The target is an FCP1 homology domain-containing protein from Paenibacillaceae, or possibly one domain of it: MDTGFTVFLDFDGVLVTKYSTESLGNSEPRFDPECVENFKHIIERLKAKYGEITIIVASNWRFNLNEGTITELLLEQYELDNYLTAANITFLDRLHSKIEGIMSVINEKRLTPSQSVILDDEYLGEELAAYQIRTRSEDGIRDLESLELIILNR

The starting design is a 64-residue minibinder: MRPRLTPEAERQARQMAAQGLALLRELAAQGRSPETLRRVAGYIFEHINRFLRKQRRWQRALFR

This is the structural model for those sequences.
């Protein structure tokens, strides 16, 4: 049974946008609430289609925050715990750059574009282009039509 | 030239730097090689630089 889907998840320009600073009131700017809601919808659809989901945190935030802190932020502060558990969340090796880390996982797990997606606003090279849905930095994952295309083709 | 960052963006950049330094100290205490420490320091610096560039760009877009 071919089960499971892998999401390489960046934060800046994906979940953190220009709107993050306007929407947070007394809190420090963090994730854009609309992007978080869109991400929850993506998780639901991927779980319905593939069963298990692995979120691989590819964000450079992993160089500034401990993995437990990032996991707590995702599950508790942004309430992804209705969709995911800590067992669904892993991280790129902190000894690798983002591109090196993504390539390493793809090769080790023999992932194809039908089994994975990279959510990132940056150009990651031609070899990763087939895996990537490139967000607009200012908007993040705001255009669900593009993201639903991922679901339909996977 | 006068900074264009909001106080919150500046505070976040300072926090990112402090957290990056703490990570480097942790890796050094674990006995990681100087080459590894230099490489991770490069990733931390790049992350902060990209944050600052996006903040300046986004703040100009918000105030038009």
């Amino acid at each position: 049974m071919d089960t499971g889907f892998t999401v390489f998840l960046d934060f800046d320009g994906v979940l953190v946008t220009k709107y993050s600073t306007e929407s947070l009131g007394n809190s420090e700017p963090r994730f854009d609430p609309e992007c978080v809601e869109n991400f929850k919808h993506i998780i639901e659809r991927l779980k319905a289609k593939y069963g298990e989901i692995t979120i691989i945190v590819a964000s450079n935030w992993r160089f500034n925050l401990n993995e437990g802190t990032i996991t707590e932020l995702l599950l508790e502060q942004y309430e992804l715990d209705n969709y995911l558990t800590a067992a669904n969340i892993t991280f790129l090796d902190r000894l690798h750059s983002k591109i090196e880390g993504i390539m390493s996982v793809i090769n080790e797990k023999r992932l194809t574009p039908s089994q994975s997606v990279i959510l990132d606003d940056e150009y990651l090279g031609e070899e990763l282009a087939a895996y990537q849905i490139r967000t607009r930095s200012e908007d993040g994952i705001r255009d669900l039509e593009s993201l639903e295309l991922i679901i339909l083709n996977r | 030239m006068r900074p264009r960052l909001t106080p919150e963006a500046e505070r976040q950049a300072r926090q990112m730097a402090a957290q990056g330094l703490a990570l480097l100290r942790e890796l050094a205490a674990q006995g990681r090689s100087p080459e590894t420490l230099r490489r991770v320091a490069g990733y931390i610096f790049e992350h902060i630089n990209r944050f600052l560039r996006k903040q300046r760009r986004w703040q100009r877009a918000l105030f038009r």

The site combines helices and loops. The binder's first helix meets target Phe63 and Asn64. Its second runs past target His96 and Ser97, along an acidic stretch that includes Asp121 and Glu122, and on to Thr17 and Lys18. All structures and binding outcomes here come from a prediction model, not from measurement.

Each step modifies the current lead, the best design so far. The first swap is F63Q, and the ranking stays about level. The binder's own Phe63, near the end of its second helix, has no steady contact with the target, and neither does glutamine. Binder Met16 gains packing against target Asn64, but the swap is not kept.

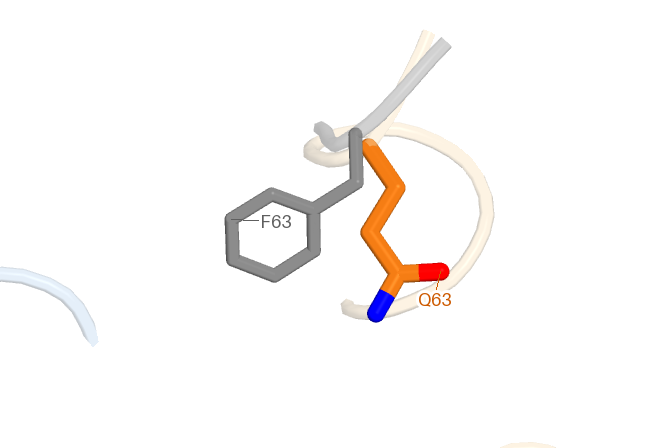
F63Q has no target residue near enough to draw; in the close-ups, the old side chain is gray, the new one orange and target residues blue. The close-ups each come from a single predicted structure, whose polar contacts are dashed; the text follows the consensus of the predictions, so the two can differ.

Next, W58T and L62N together are disfavored by the calculation, and the model can no longer place the binder reliably. On the second helix, Trp58 had been lying against target Val16, Thr17, Lys18, Ser137 and Glu138, and Leu62 against Glu22. Smaller polar side chains probably cannot cover that surface, though the pairing hides each swap's share.

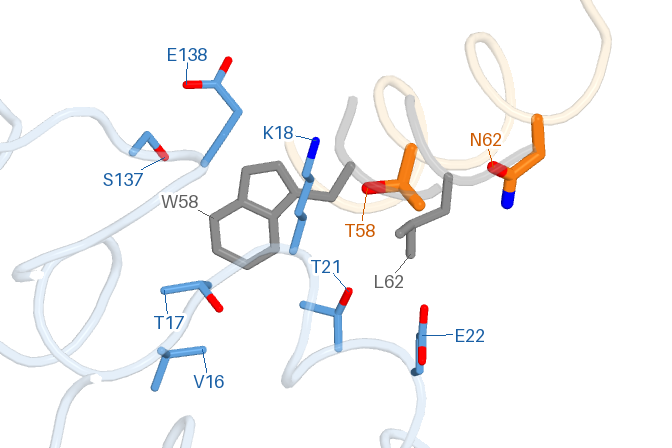
W58T and L62N, with target residues including Thr17, Lys18, Glu22 and Glu138.

Q12R makes no real difference by the score. In the first helix, Gln12 only grazes target Pro29. The longer arginine brushes Ser27 as well but forms no firm interaction, and the starting design remains the current lead.

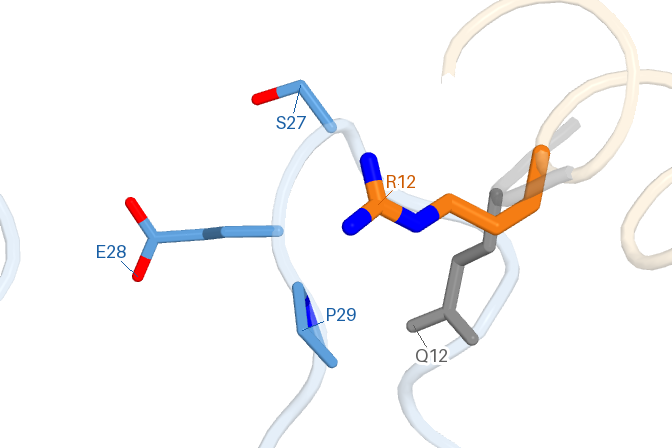
Q12R beside target Ser27, Glu28 and Pro29.

With L62F, predicted binding is essentially unchanged, so leucine stays. Phenylalanine gives up the packing against target Glu22 and finds no steady replacement. That contact looks dispensable, which casts suspicion on the loss of Trp58 in the earlier pair.

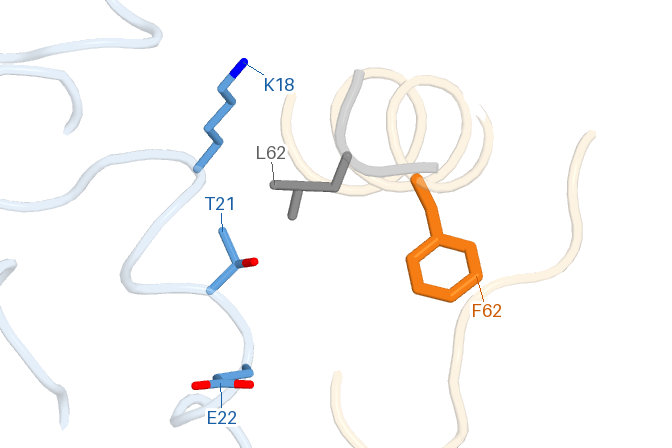
L62F with target Lys18, Thr21 and Glu22.

The swap R57K ranks about the same and is set aside. Lysine preserves the salt bridge from the second helix to target Glu138, suggesting that either positive side chain serves here.

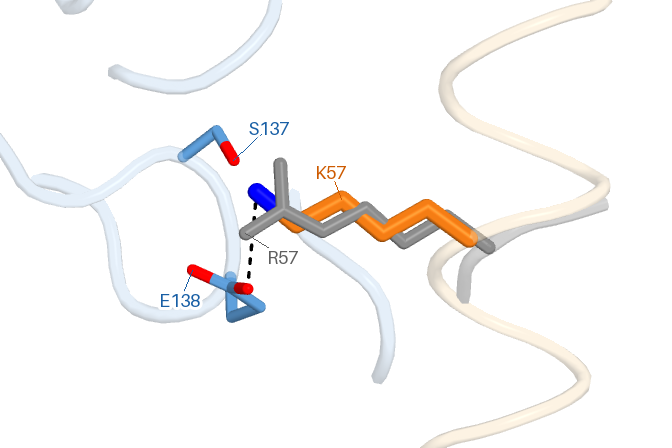
R57K near target Ser137 and Glu138.

Combining L23E with R39Q is predicted to destabilize the complex, and no dependable binding pose emerges. Leu23, in the first helix, had packed against target Phe63, while Arg39, in the second, only skimmed Leu95. Placing a charge beside an aromatic ring is a plausible cost, but neither swap is tested alone.

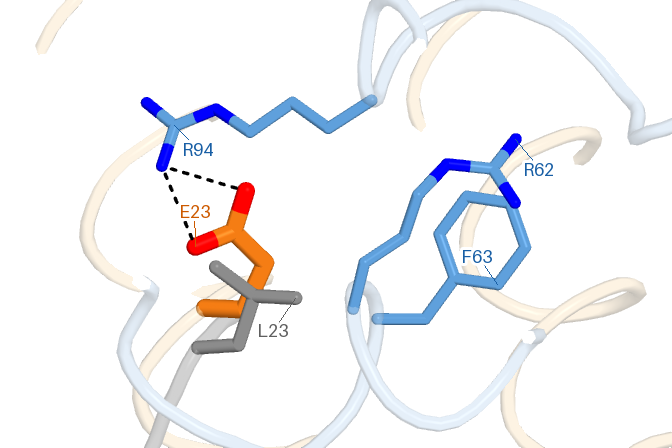
L23E among target Arg62, Phe63 and Arg94.

Q55R is predicted to boost binding, and it gives us a new current lead. Gln55, on the second helix, hardly reached target Thr21. Arginine packs against it and forms a salt bridge with target Asp12, so extra length and positive charge seem to suit this acidic region. The first helix gains too: Gln12 hydrogen-bonds to the backbone of target Glu28, Gln15 packs on Ser27, and Met16 on Trp61.

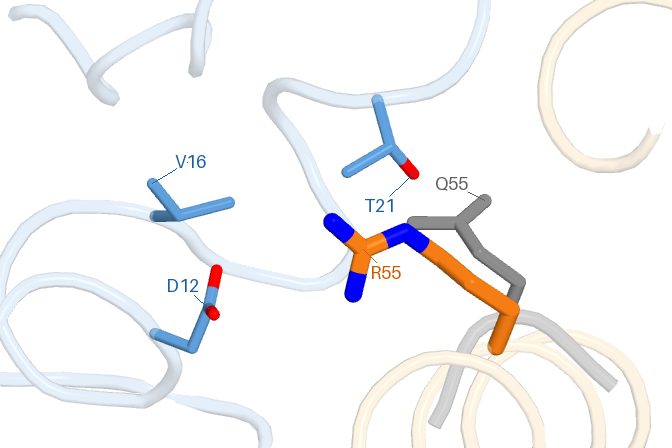
Q55R with target Asp12, Val16 and Thr21.

R32Y, in the loop between the binder's helices, is inferior by the score. Tyrosine packs on target Leu95, which arginine only grazed, and binder Arg11 picks up target Ser27. However, the contacts just gained by Gln12, Gln15 and Met16 disappear. Better local packing may come at the price of a less well seated first helix.

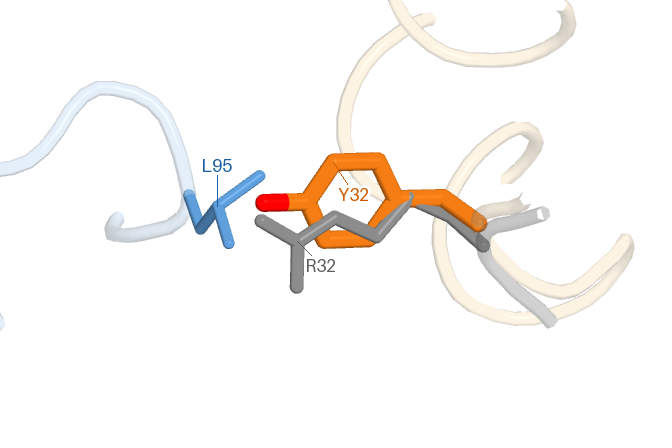
R32Y next to target Leu95.

The calculation favors Q15R, which joins Q55R in the current lead. Gln15 had packed on target Ser27, yet arginine has no steady partner, so its own contacts do not explain the gain.

The changes center on target Glu28. Binder Phe51 now packs against it, Gln12 trades its backbone hydrogen bond for packing, and Arg55 forms a salt bridge with it while leaving Thr21. Binder Lys54 loses its hydrogen bond to the backbone of target Asp12. The added positive charge may encourage a small shift toward Glu28.

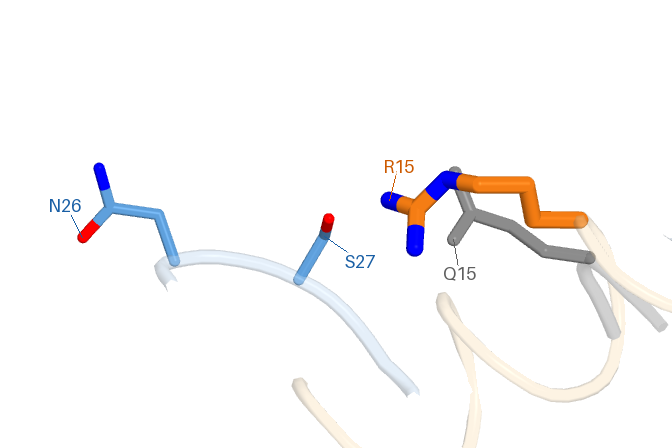
Q15R near target Asn26 and Ser27.

Y43M ranks worse than the current lead. From the second helix, methionine packs on the same target residues as tyrosine: Phe63, His96 and Ser97. The only contact lost is between binder Leu23 and target Arg94. That explains little, though a rigid ring may fill this space better than a flexible chain.

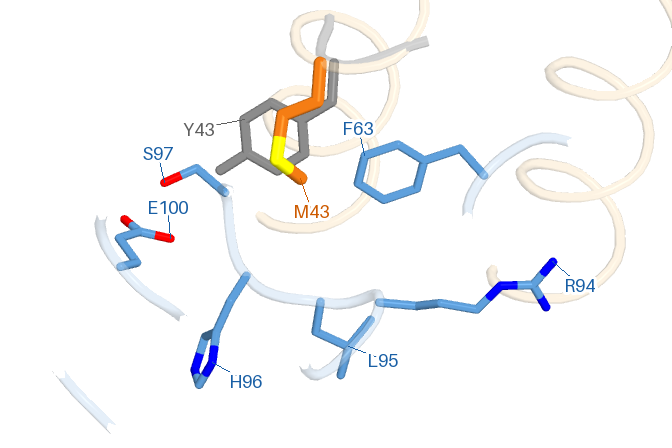
Y43M with target residues including Phe63, His96, Ser97 and Glu100.

R55K is predicted to diminish binding sharply. The charge is unchanged, but lysine misses the salt bridge to target Glu28 and merely brushes Thr21. Binder Lys54 regains its backbone bond to target Asp12, while Met16, Ile44 and Phe51 lose their packing on target Trp61, Phe63 and Glu28, respectively. Since glutamine also ranked below arginine here, the position probably needs arginine's reach and broad hydrogen-bonding tip.

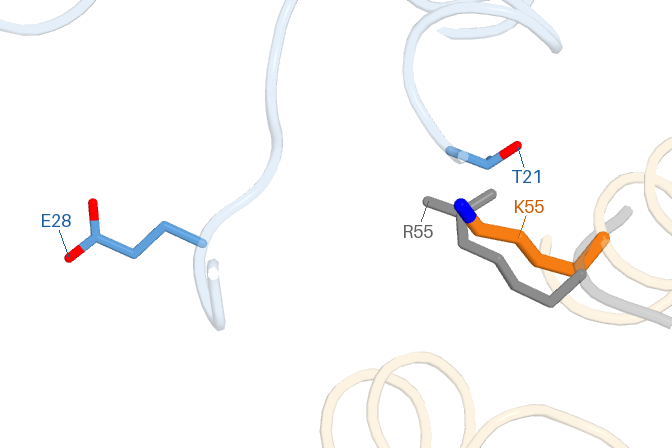
R55K with target Thr21 and Glu28.

Two swaps in the first helix, L23M and E26D, give a design that is inferior by the score. Methionine keeps leucine's contacts with target Phe63 and Arg94 and adds Asn64, while the shorter aspartate loses glutamate's light touch on Arg94. Further along, binder Gln12 comes away from target Glu28, and Met16 loses both Trp61 and its backbone bond to Asn64. Either swap could be unsettling the helix.

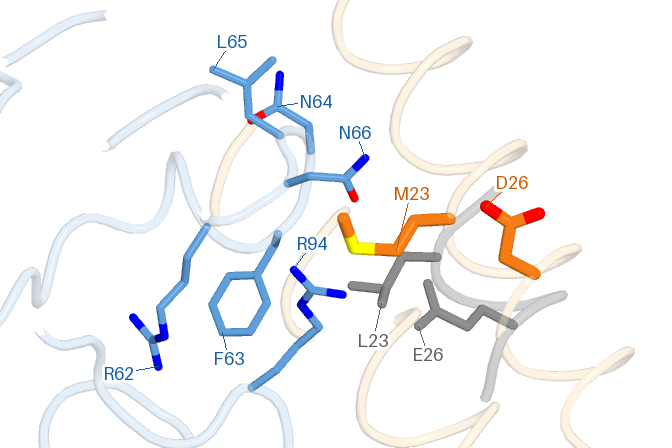
L23M and E26D, with target residues including Phe63, Asn64 and Arg94.

I44W, on the second helix, is disfavored by the calculation. Tryptophan packs on target Phe63 as isoleucine did and adds a hydrogen bond to Asn64. The first helix also gains contacts with target Glu28 and Leu65. But binder His47 loses its own bond to Asn64, and Leu27 and Phe51 come off target Leu95 and Glu28. The large ring may be displacing interactions worth more than those it brings.

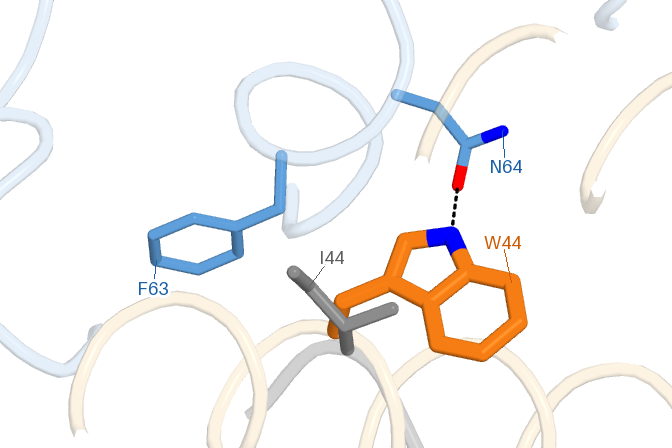
I44W against target Phe63 and Asn64.

Paired, R39Q and K54Y rank far worse, with no trustworthy pose for the complex. Both original residues were only lightly engaged, Arg39 with target Leu95 and Glu100, and Lys54 with Asp12, Gly13, Asp121 and Ser137. Removing two positive charges near acidic residues could matter, as could tyrosine's bulk, but these contacts cannot settle the cause.

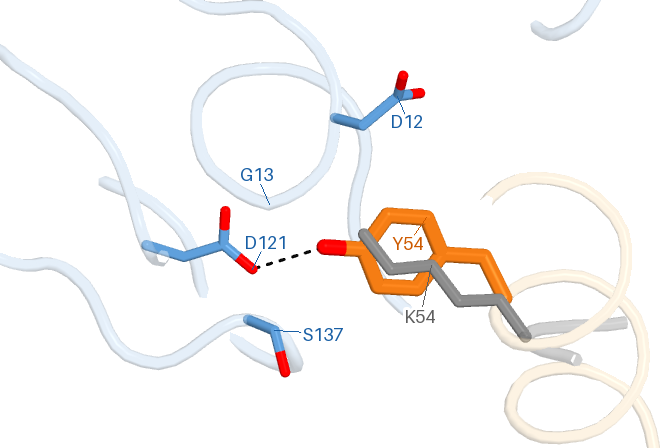
K54Y with target Asp12, Gly13, Asp121 and Ser137.

I44L with K54S is predicted to stabilize the complex, and both swaps enter the current lead. Leucine keeps target Phe63 and adds packing on Asn64, while serine makes no steady contact. Binder Val40 now meets target Phe63, Leu23 moves from Phe63 and Arg94 to Asn64 and Leu65, and Met16 loses its backbone bond to Asn64.

Leucine may fit this spot without tryptophan's crowding, although the credit cannot be divided between the swaps. A positive charge at position 54 is evidently not essential in this design.

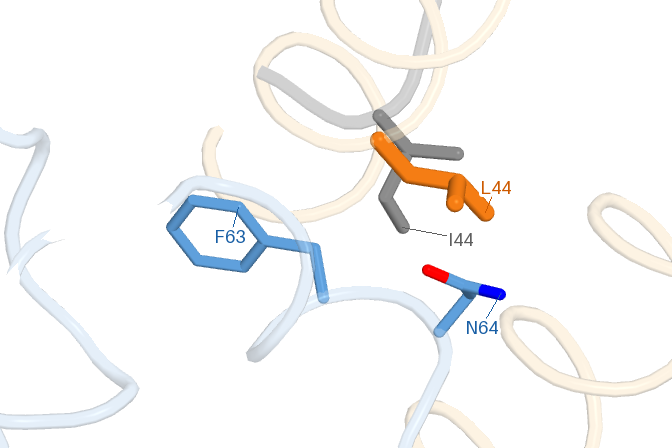
I44L against target Phe63 and Asn64.

L23E together with W58Q is far inferior by the score, despite new polar contacts. Leu23 had covered target Asn64, Leu65 and Asn66. Glutamate keeps only Asn64 of these and forms a salt bridge with Arg94, which binder Glu26 loses as a partner. Gln58 hydrogen-bonds to target Thr21 but abandons Thr17 and Lys18. Binder Arg39 gains a salt bridge to target Glu100, and Met16 slips off Asn64. The polar gains seem unable to repay the lost packing.

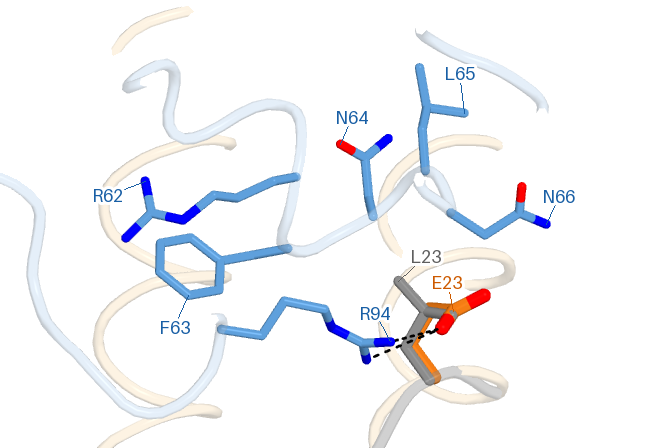
L23E with target residues including Asn64, Leu65, Asn66 and Arg94.

The calculation strongly disfavors Q12E combined with R15F. Gln12 had packed along target Ser27, Glu28 and Pro29, whereas glutamate only skims the first two. Phenylalanine loses even the faint contact Arg15 had with Ser27. Together the swaps make the first helix more negative beside target Glu28, so repulsion is a reasonable guess.

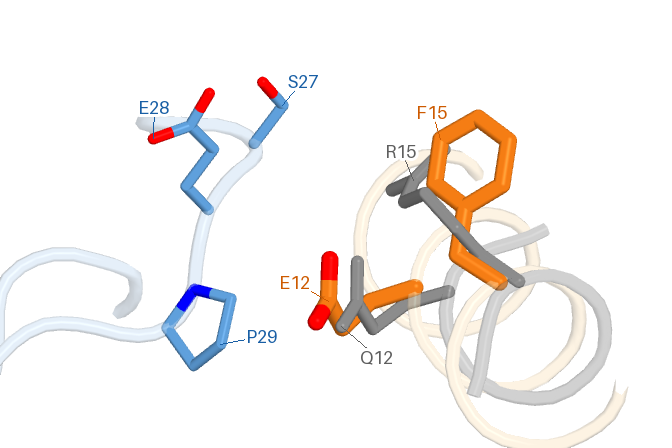
Q12E and R15F near target Ser27, Glu28 and Pro29.

The best design overall carries Q15R, I44L, K54S and Q55R. It ranks far better than the start, and its interface is predicted with confidence: MRPRLTPEAERQARRMAAQGLALLRELAAQGRSPETLRRVAGYLFEHINRFLRSRRRWQRALFR

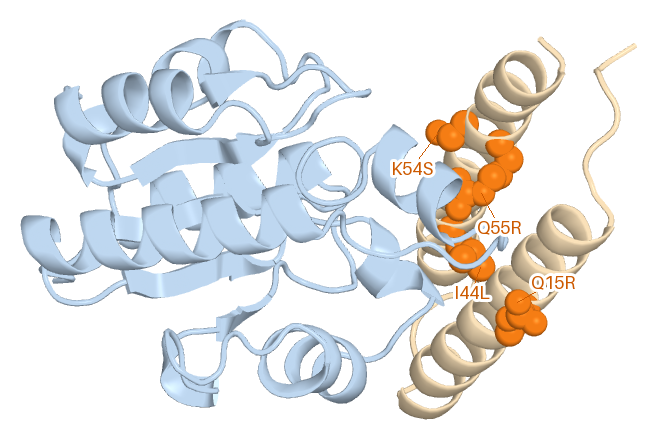
The final complex, with the target pale blue, the binder pale orange and the side chains that differ from the start as orange spheres.

For this target, the predictions favor well-fitted packing around its Phe63, Asn64 and Leu95. The binder supplies this through Met16, Leu23, Leu27, Val40, Tyr43 and Leu44, with Gln19 and His47 hydrogen-bonding to Asn64. Tyrosine is preferred to methionine at position 43, and a medium aliphatic side chain to tryptophan at 44. Trp58 covers a second patch at target Thr17, Lys18 and Thr21. Every design replacing Leu23 or Trp58 ranks lower, though always with another swap present.

Around that packing, the calculation favors positive charge toward the target's acidic residues. Binder Arg50 pairs with Asp121 and Glu122, and arginine is preferred at 15 and especially 55, although in the final model Arg55 bonds to the backbone of target Ser27 rather than to an acid. Binder Glu26 supplies the opposite charge for target Arg94.

The predictions argue against lysine at 55, tyrosine at 32 and, more tentatively, polar replacements at 23 and 58 or added negative charge near target Glu28. The single swaps at 57, 62 and 63 change little. Above all, they favor a new contact only when the rest of the interface stays well seated.